# Nanobody mutations at the Lmo2182 interface

A lone tryptophan in a loop is the most distinctive residue of this site on the bacterial protein Lmo2182, where largely hydrophobic helical surfaces meet a strand and more polar loops. All structures and binding outcomes described here are computed predictions, and none comes from an experiment.

Target sequence: MEVRDVNFSYNGTDAILKNVSFTIQKNKINTIVGPNGSGKSTLLEILARLLSPNSGDVLLEGKSIFEWKAKEFAQNVAIVHQSNVLPNELMVKELLYFGRLPYKNWRMTRTKEDDLAVERALMQTELTEKAEKFVDSLSGGERQRVFIATALVQDTPILLLDEPTTFLDMYFQLEILELVKRLNQEENLTIVMILHDLNQALMYSDHLIVMKNGEVVAKGEPEELLTTDLIAETYGVVADVLNDANNGKYIVPQRRKEF

Starting nanobody: QVQLQESGGGLVQAGGSLRLSCTTSGRTDLIYILSWFRQAPGEEREFVGAILWEDGSTYYADSVKGRFTISRDNAKNTFYLQMNSLKTEDTAVYYCAAALNFGLALSTSNYGYWGQGTQVTVSS

In silico complex, binder last:
Amino acid sequence: MEVRDVNFSYNGTDAILKNVSFTIQKNKINTIVGPNGSGKSTLLEILARLLSPNSGDVLLEGKSIFEWKAKEFAQNVAIVHQSNVLPNELMVKELLYFGRLPYKNWRMTRTKEDDLAVERALMQTELTEKAEKFVDSLSGGERQRVFIATALVQDTPILLLDEPTTFLDMYFQLEILELVKRLNQEENLTIVMILHDLNQALMYSDHLIVMKNGEVVAKGEPEELLTTDLIAETYGVVADVLNDANNGKYIVPQRRKEF
Amino acid sequence: QVQLQESGGGLVQAGGSLRLSCTTSGRTDLIYILSWFRQAPGEEREFVGAILWEDGSTYYADSVKGRFTISRDNAKNTFYLQMNSLKTEDTAVYYCAAALNFGLALSTSNYGYWGQGTQVTVSS
């Protein structure tokens, strides 16, 4: 997936994205980082074809994602949003079957393939025992795994995750990131996710895209890219960048940058 | 670029019927899902029903099943919400929304394009 000179504004005047260009690394974990208001979620929605850019394009396999038939695109790209509002009394299993809609034709009957995809997604996300539970009765961490499972049922080579660890306790944050890493390694998925925590980005990402003020300000390998200077310029924070024998590079914020 | 415009809202007595319209324009060839949401005062927007644009398949929230029907007219780039057997609990601002890709169709986060809404008021 290649992003070429993408510009976007919701109202046609206030630029949210400004000449954004980069390439998603196939079969890798790609992470978008940057301060709030840098345009990260808007960019992810454009990659998901939920929004169209004002100018520029996004290419998948050399073809504009806006020239793909909608059903074919839905078979190639799935997204998990940061937050989801669902009806009360929706069971986990019922929600997962919605992920099969891109494979349905005019009869709309459940197939053996649909049943297998749902069962596999439940197993991958460790939700088999929760399949008959209402989604709104689950913990925040369990609900996040349900949303990931719904995207897995869609059976796409590309999975987009909008802040998948936000609002979770540390245990559940690691659980989600470990799941994402397993999906990439075992299923060979291309992952594009937004993270706020730079240490999580260091630990779980193969490639970083750093955004500020609607622009890509840096891209590359996490350990090479995340320097004291980049953190100060991008986030306005003075930080120590340290090395641990077991964990490699990690970041300790010290104070706000003086201007 | 997709644009949506609702119409047909109004005041109706309980047990009555009303038909809402949503006219689509711009890159309507990109639309994958069209949905109706509603919002009562002080509440979050709630899913009412959806139609898959390509094949016309529909899905409805349990609270409206059997009473509400979604249909479309491709020649007019318009889809409809037929509301029958209306209850006072159906009073809300009704929004149409478009998704250009599949996601959680029940979630407002899946929809990048929204109309401005039309008021439906059901009196007892």

Numbering is sequential along each chain and follows no antibody scheme. In the starting model, the binder's CDR3 sets F102 and L104 against the target's helices, while CDR1 reaches target R49, F66 and A70. Each mutant is built on the parent sequence, meaning the best design so far.

## L30→F and N101→Q

The predicted affinity of this mutant comes out far behind that of the parent sequence. Binder F30 still rests on target F66 but loses the backbone hydrogen bond to R49. The longer amide at binder position 101 gives up the bond to target A48, and the paired change leaves each mutation's share uncertain.

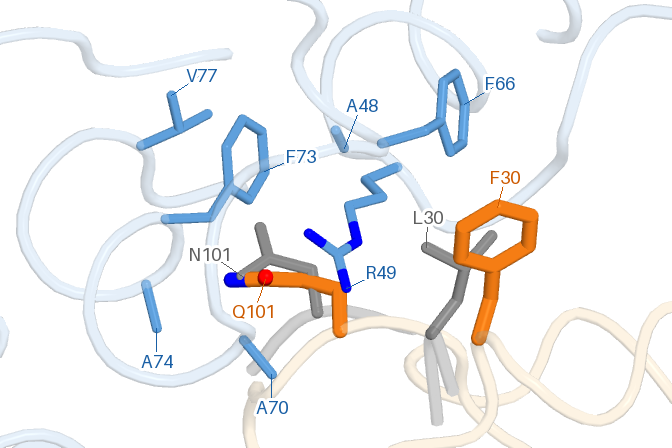
L30→F and N101→Q near target A48, R49, F66 and F73, with old side chains gray, new ones orange and target residues blue. Dashes in these pictures mark polar contacts in a single prediction; the text goes by what most predictions agree on, which may be fewer bonds.

## L100→Q and N110→T

Given these mutations, the binder is expected to roughly equal the parent sequence, which stays in place. Binder Q100 trades packing against target L50 for added hydrogen bonds to R49 and S52, changes that may offset each other. Binder T110, like the asparagine, only grazes target L50 and H81.

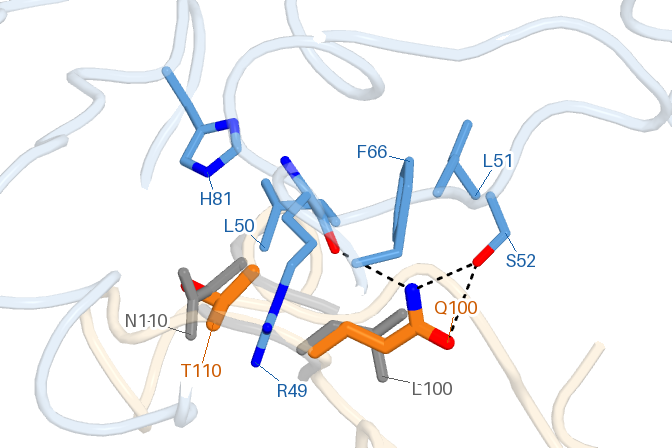
L100→Q and N110→T beside target R49, L50, S52 and H81.

## S57→G and N101→L

After these mutations, the model shows a loss in affinity. Binder position 57 has little contact with either side chain. Leucine at binder position 101 lies against target A48, F73 and A74 but cannot reproduce asparagine's hydrogen bond to the A48 backbone, a plausible cost.

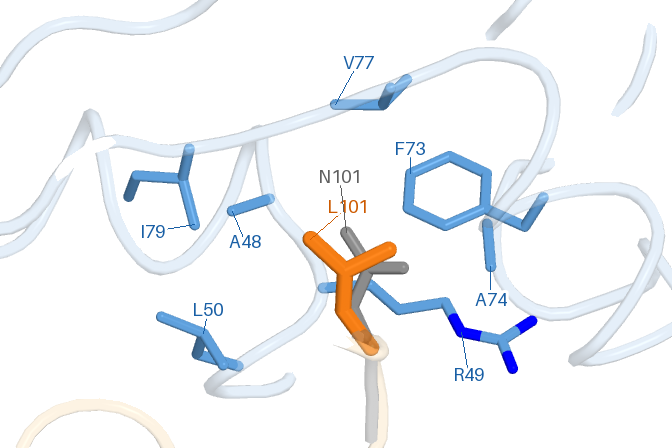
N101→L among target A48, F73 and A74.

## L30→D

Compared with the parent sequence, this mutant's computed binding is worse. The leucine covers target F66 and bonds through its backbone to target R49, whereas aspartate hardly reaches either. A short, charged side chain probably makes a poor partner for the aromatic ring.

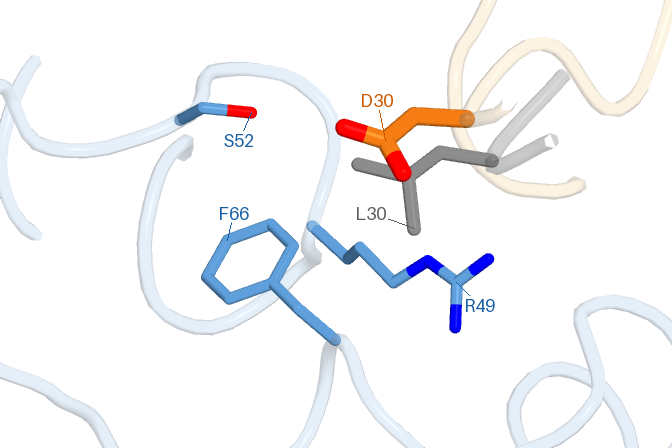
L30→D with target R49, S52 and F66.

## N110→Y

In predicted affinity, N110→Y comes out ahead and is carried forward. Where asparagine only brushes the surface, tyrosine lies against target I79 and H81 and hydrogen-bonds to the I79 backbone. The larger side chain appears to bridge a gap between CDR3 and the target strand.

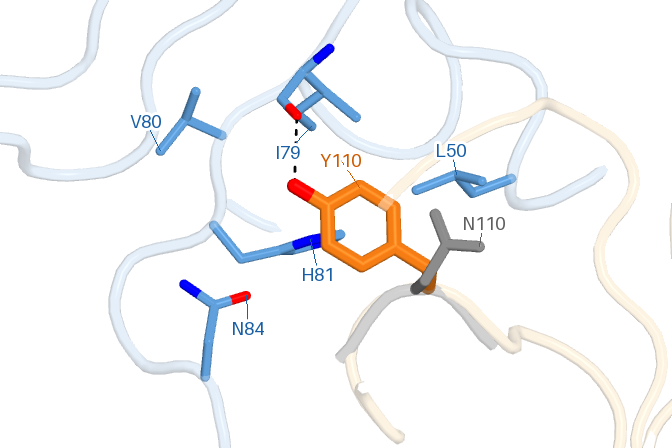
N110→Y beside target I79, H81 and N84.

## Y32→F and S109→T

With this pair, binding is expected to fall short of the parent sequence. Binder F32 keeps the tyrosine's packing partners and adds target P102. Binder T109 exchanges a hydrogen bond to the target S83 backbone for one to H81. These contacts do not clearly explain the decline.

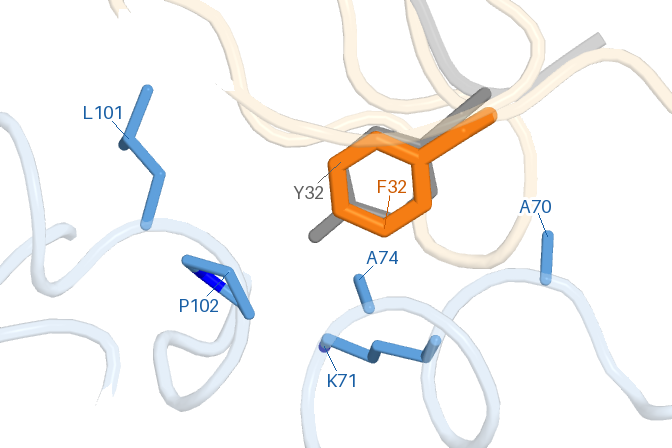
Y32→F against target A70, K71, A74 and P102.

## F102→L and S109→E

These mutations bring a modelled gain in affinity, and both join the parent sequence. Binder L102 lets go of target F98 but stays against G99, L101, P102 and Q154, so this patch apparently does not require a ring. Binder E109 retains the backbone bond to target H81 and now packs against S83 instead of bonding to it. Neither mutation can be credited alone.

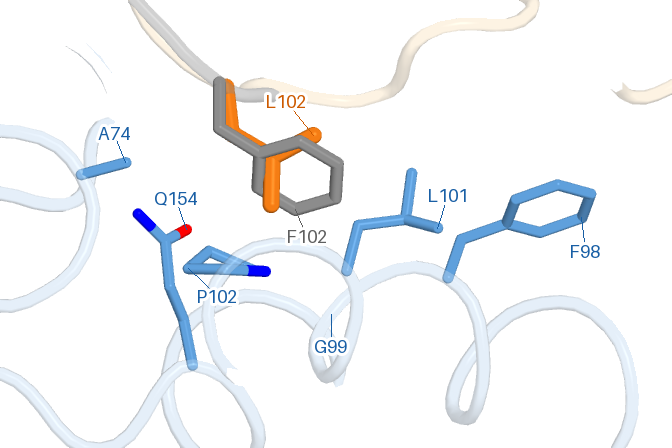
F102→L among target F98, G99, L101, P102 and Q154.

## L52→G

Set against the parent sequence, L52→G is predicted to bind worse. This CDR2 leucine touches target L101, and glycine leaves no lasting contact, which suggests that the small hydrophobic junction is useful.

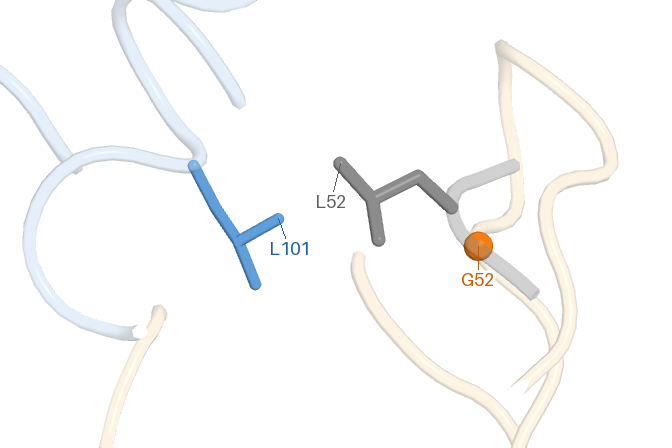
L52→G opposite target L101.

## L100→V and Y113→H

The computed affinity of this mutant trails the parent sequence by a wide margin. Binder V100 preserves the backbone bond to target R49, but binder H113 loses the tyrosine's bond to the target S52 backbone. Binder L30 also loses its bond to target R49, so the pair may loosen the hold on this whole loop.

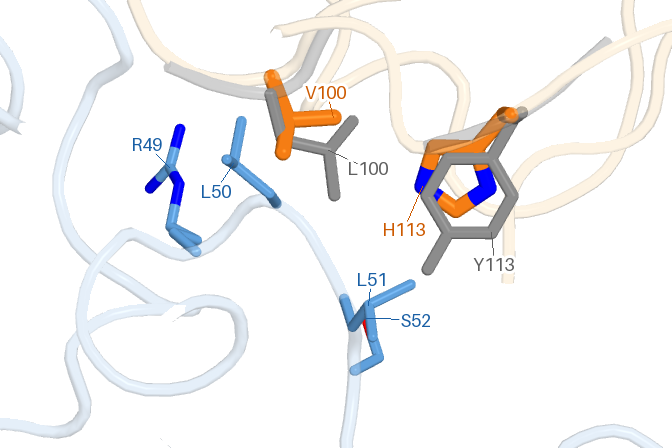
L100→V and Y113→H along target R49, L50, L51 and S52.

## L30→F and S57→W

This mutant is expected to bind about as well as the parent sequence and is not carried forward. Here binder F30 keeps both the contact with target F66 and the bond to R49, so phenylalanine need not break that bond. Binder W57 spreads onto target F98 and L101, with no evident net benefit for the pair.

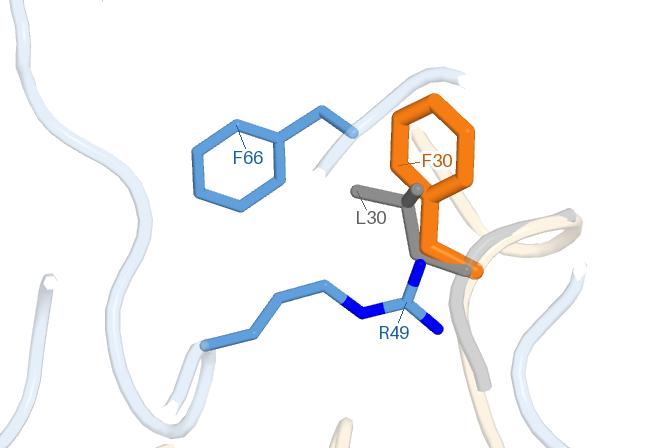
L30→F beside target R49 and F66.

## Y59→W and S107→L

After these mutations, predicted affinity drops. Binder W59 adds contact with target L101, while binder L107 replaces a hydrogen bond to the target V85 backbone with packing against N84 and L86. Binder Y110 also stops packing against target N84, so the extra bulk may disturb a well-fitted polar region.

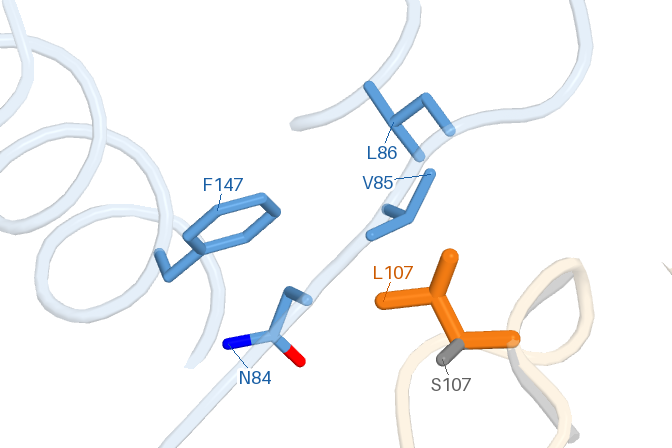
S107→L near target N84, V85 and L86.

## A105→P and L106→F

Compared with the parent sequence, modelled binding is better, and both mutations are kept. The alanine has no stable partner, whereas binder P105 meets target F98 and the loop tryptophan, W106. Binder F106 holds target P87 and F98 and adds L86. Binder A50 and L52 also gain contact with target W106. A more continuous hydrophobic surface is the likely reason, although the two contributions cannot be separated.

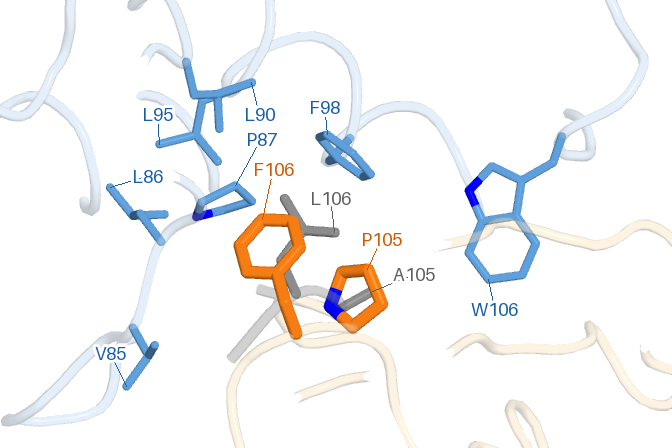
A105→P and L106→F with target L86, P87, F98 and W106.

## I33→R

The predicted affinity of I33→R comes out behind. Isoleucine rests on target W106, but arginine finds no steady partner, and binder A50 loses the tryptophan too. A long, charged side chain seems ill suited to this nonpolar cluster.

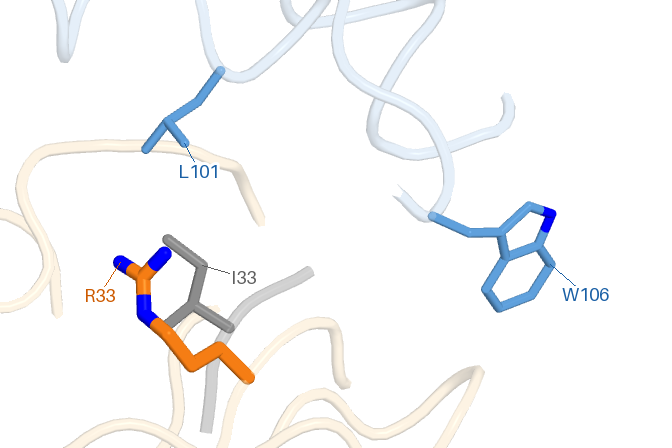
I33→R near target L101 and W106.

## Y32→M

Given Y32→M, the mutant is expected to bind less well than the parent sequence. Methionine keeps target A70 and A74 and reaches P102, but leaves K71. Binder D55 also loses hydrogen bonds to target N105 and R107, so tyrosine may help seat the neighbouring CDR2.

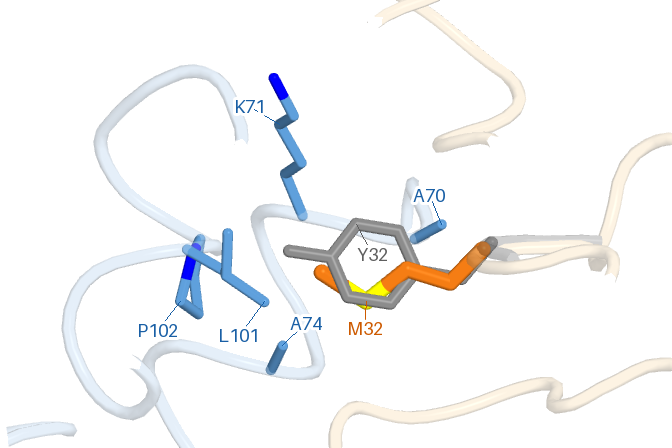
Y32→M against target A70, K71, A74 and P102.

## L30→E and N101→F

With these mutations, the model shows a large loss in affinity. Binder E30, like aspartate, all but withdraws from target R49 and F66. Binder F101 finds more hydrophobic neighbours but forfeits hydrogen bonds to the backbones of target A48 and V77. Either change could contribute.

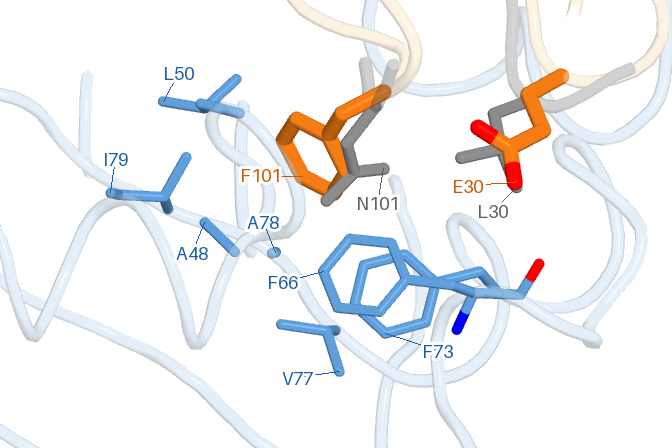
L30→E and N101→F among target A48, F66, F73, V77 and I79.

## E54→S

Measured against the parent sequence in the model, E54→S has worse predicted binding. The glutamate only skims target K71, and serine makes no stable contact, so direct interactions explain little. Binder A50 and L52 both lose target W106, hinting at an indirect effect on CDR2 placement.

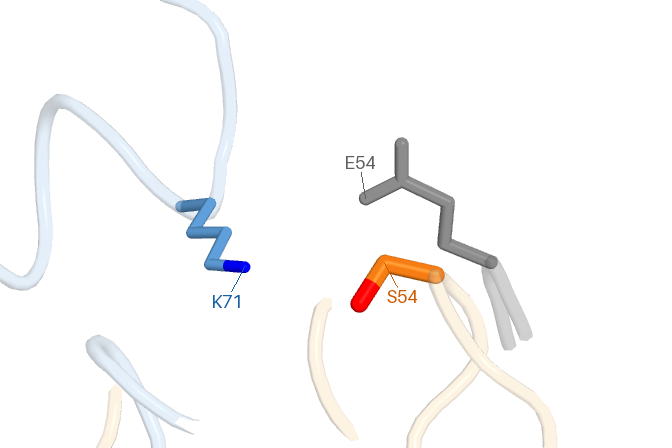
E54→S near target K71.

## The resulting design

The best design carries F102→L, A105→P, L106→F, S109→E and N110→Y. It is predicted to bind far better than the starting nanobody, and its interface is modelled with confidence.

Final sequence: QVQLQESGGGLVQAGGSLRLSCTTSGRTDLIYILSWFRQAPGEEREFVGAILWEDGSTYYADSVKGRFTISRDNAKNTFYLQMNSLKTEDTAVYYCAAALNLGLPFSTEYYGYWGQGTQVTVSS

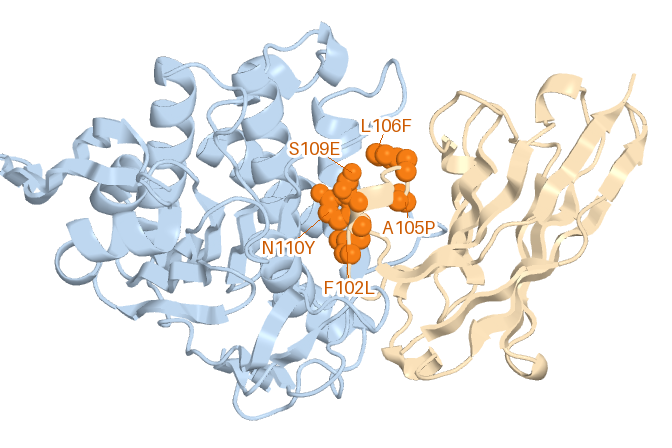
The whole final complex, with the target pale blue, the binder pale orange and side chains that differ from the start as orange spheres.

## What Lmo2182 wants from a binder

The predictions favor a hydrophobic CDR3 centre, with binder L102, L104, P105 and F106 covering the target surface around P87, L95, F98 and L101. Beside it, they favor tyrosine at binder position 110, long enough to reach target I79 and H81. Binder N101, S107 and Y113 supply hydrogen bonds to the target backbone. Every mutant replacing one of these three fares worse, though always alongside a second mutation.

Outside CDR3, the models prefer a hydrophobic side chain at binder position 30 for target F66, and tyrosine at binder position 32 for target A70, K71 and A74. They also prefer the aliphatic binder residues I33 and L52 around target W106, with binder E54 retained despite its sparse contact. They argue against charge at binder positions 30 and 33, removal of the side chain at 52, and trading hydrogen bonds to the target backbone for hydrophobic bulk.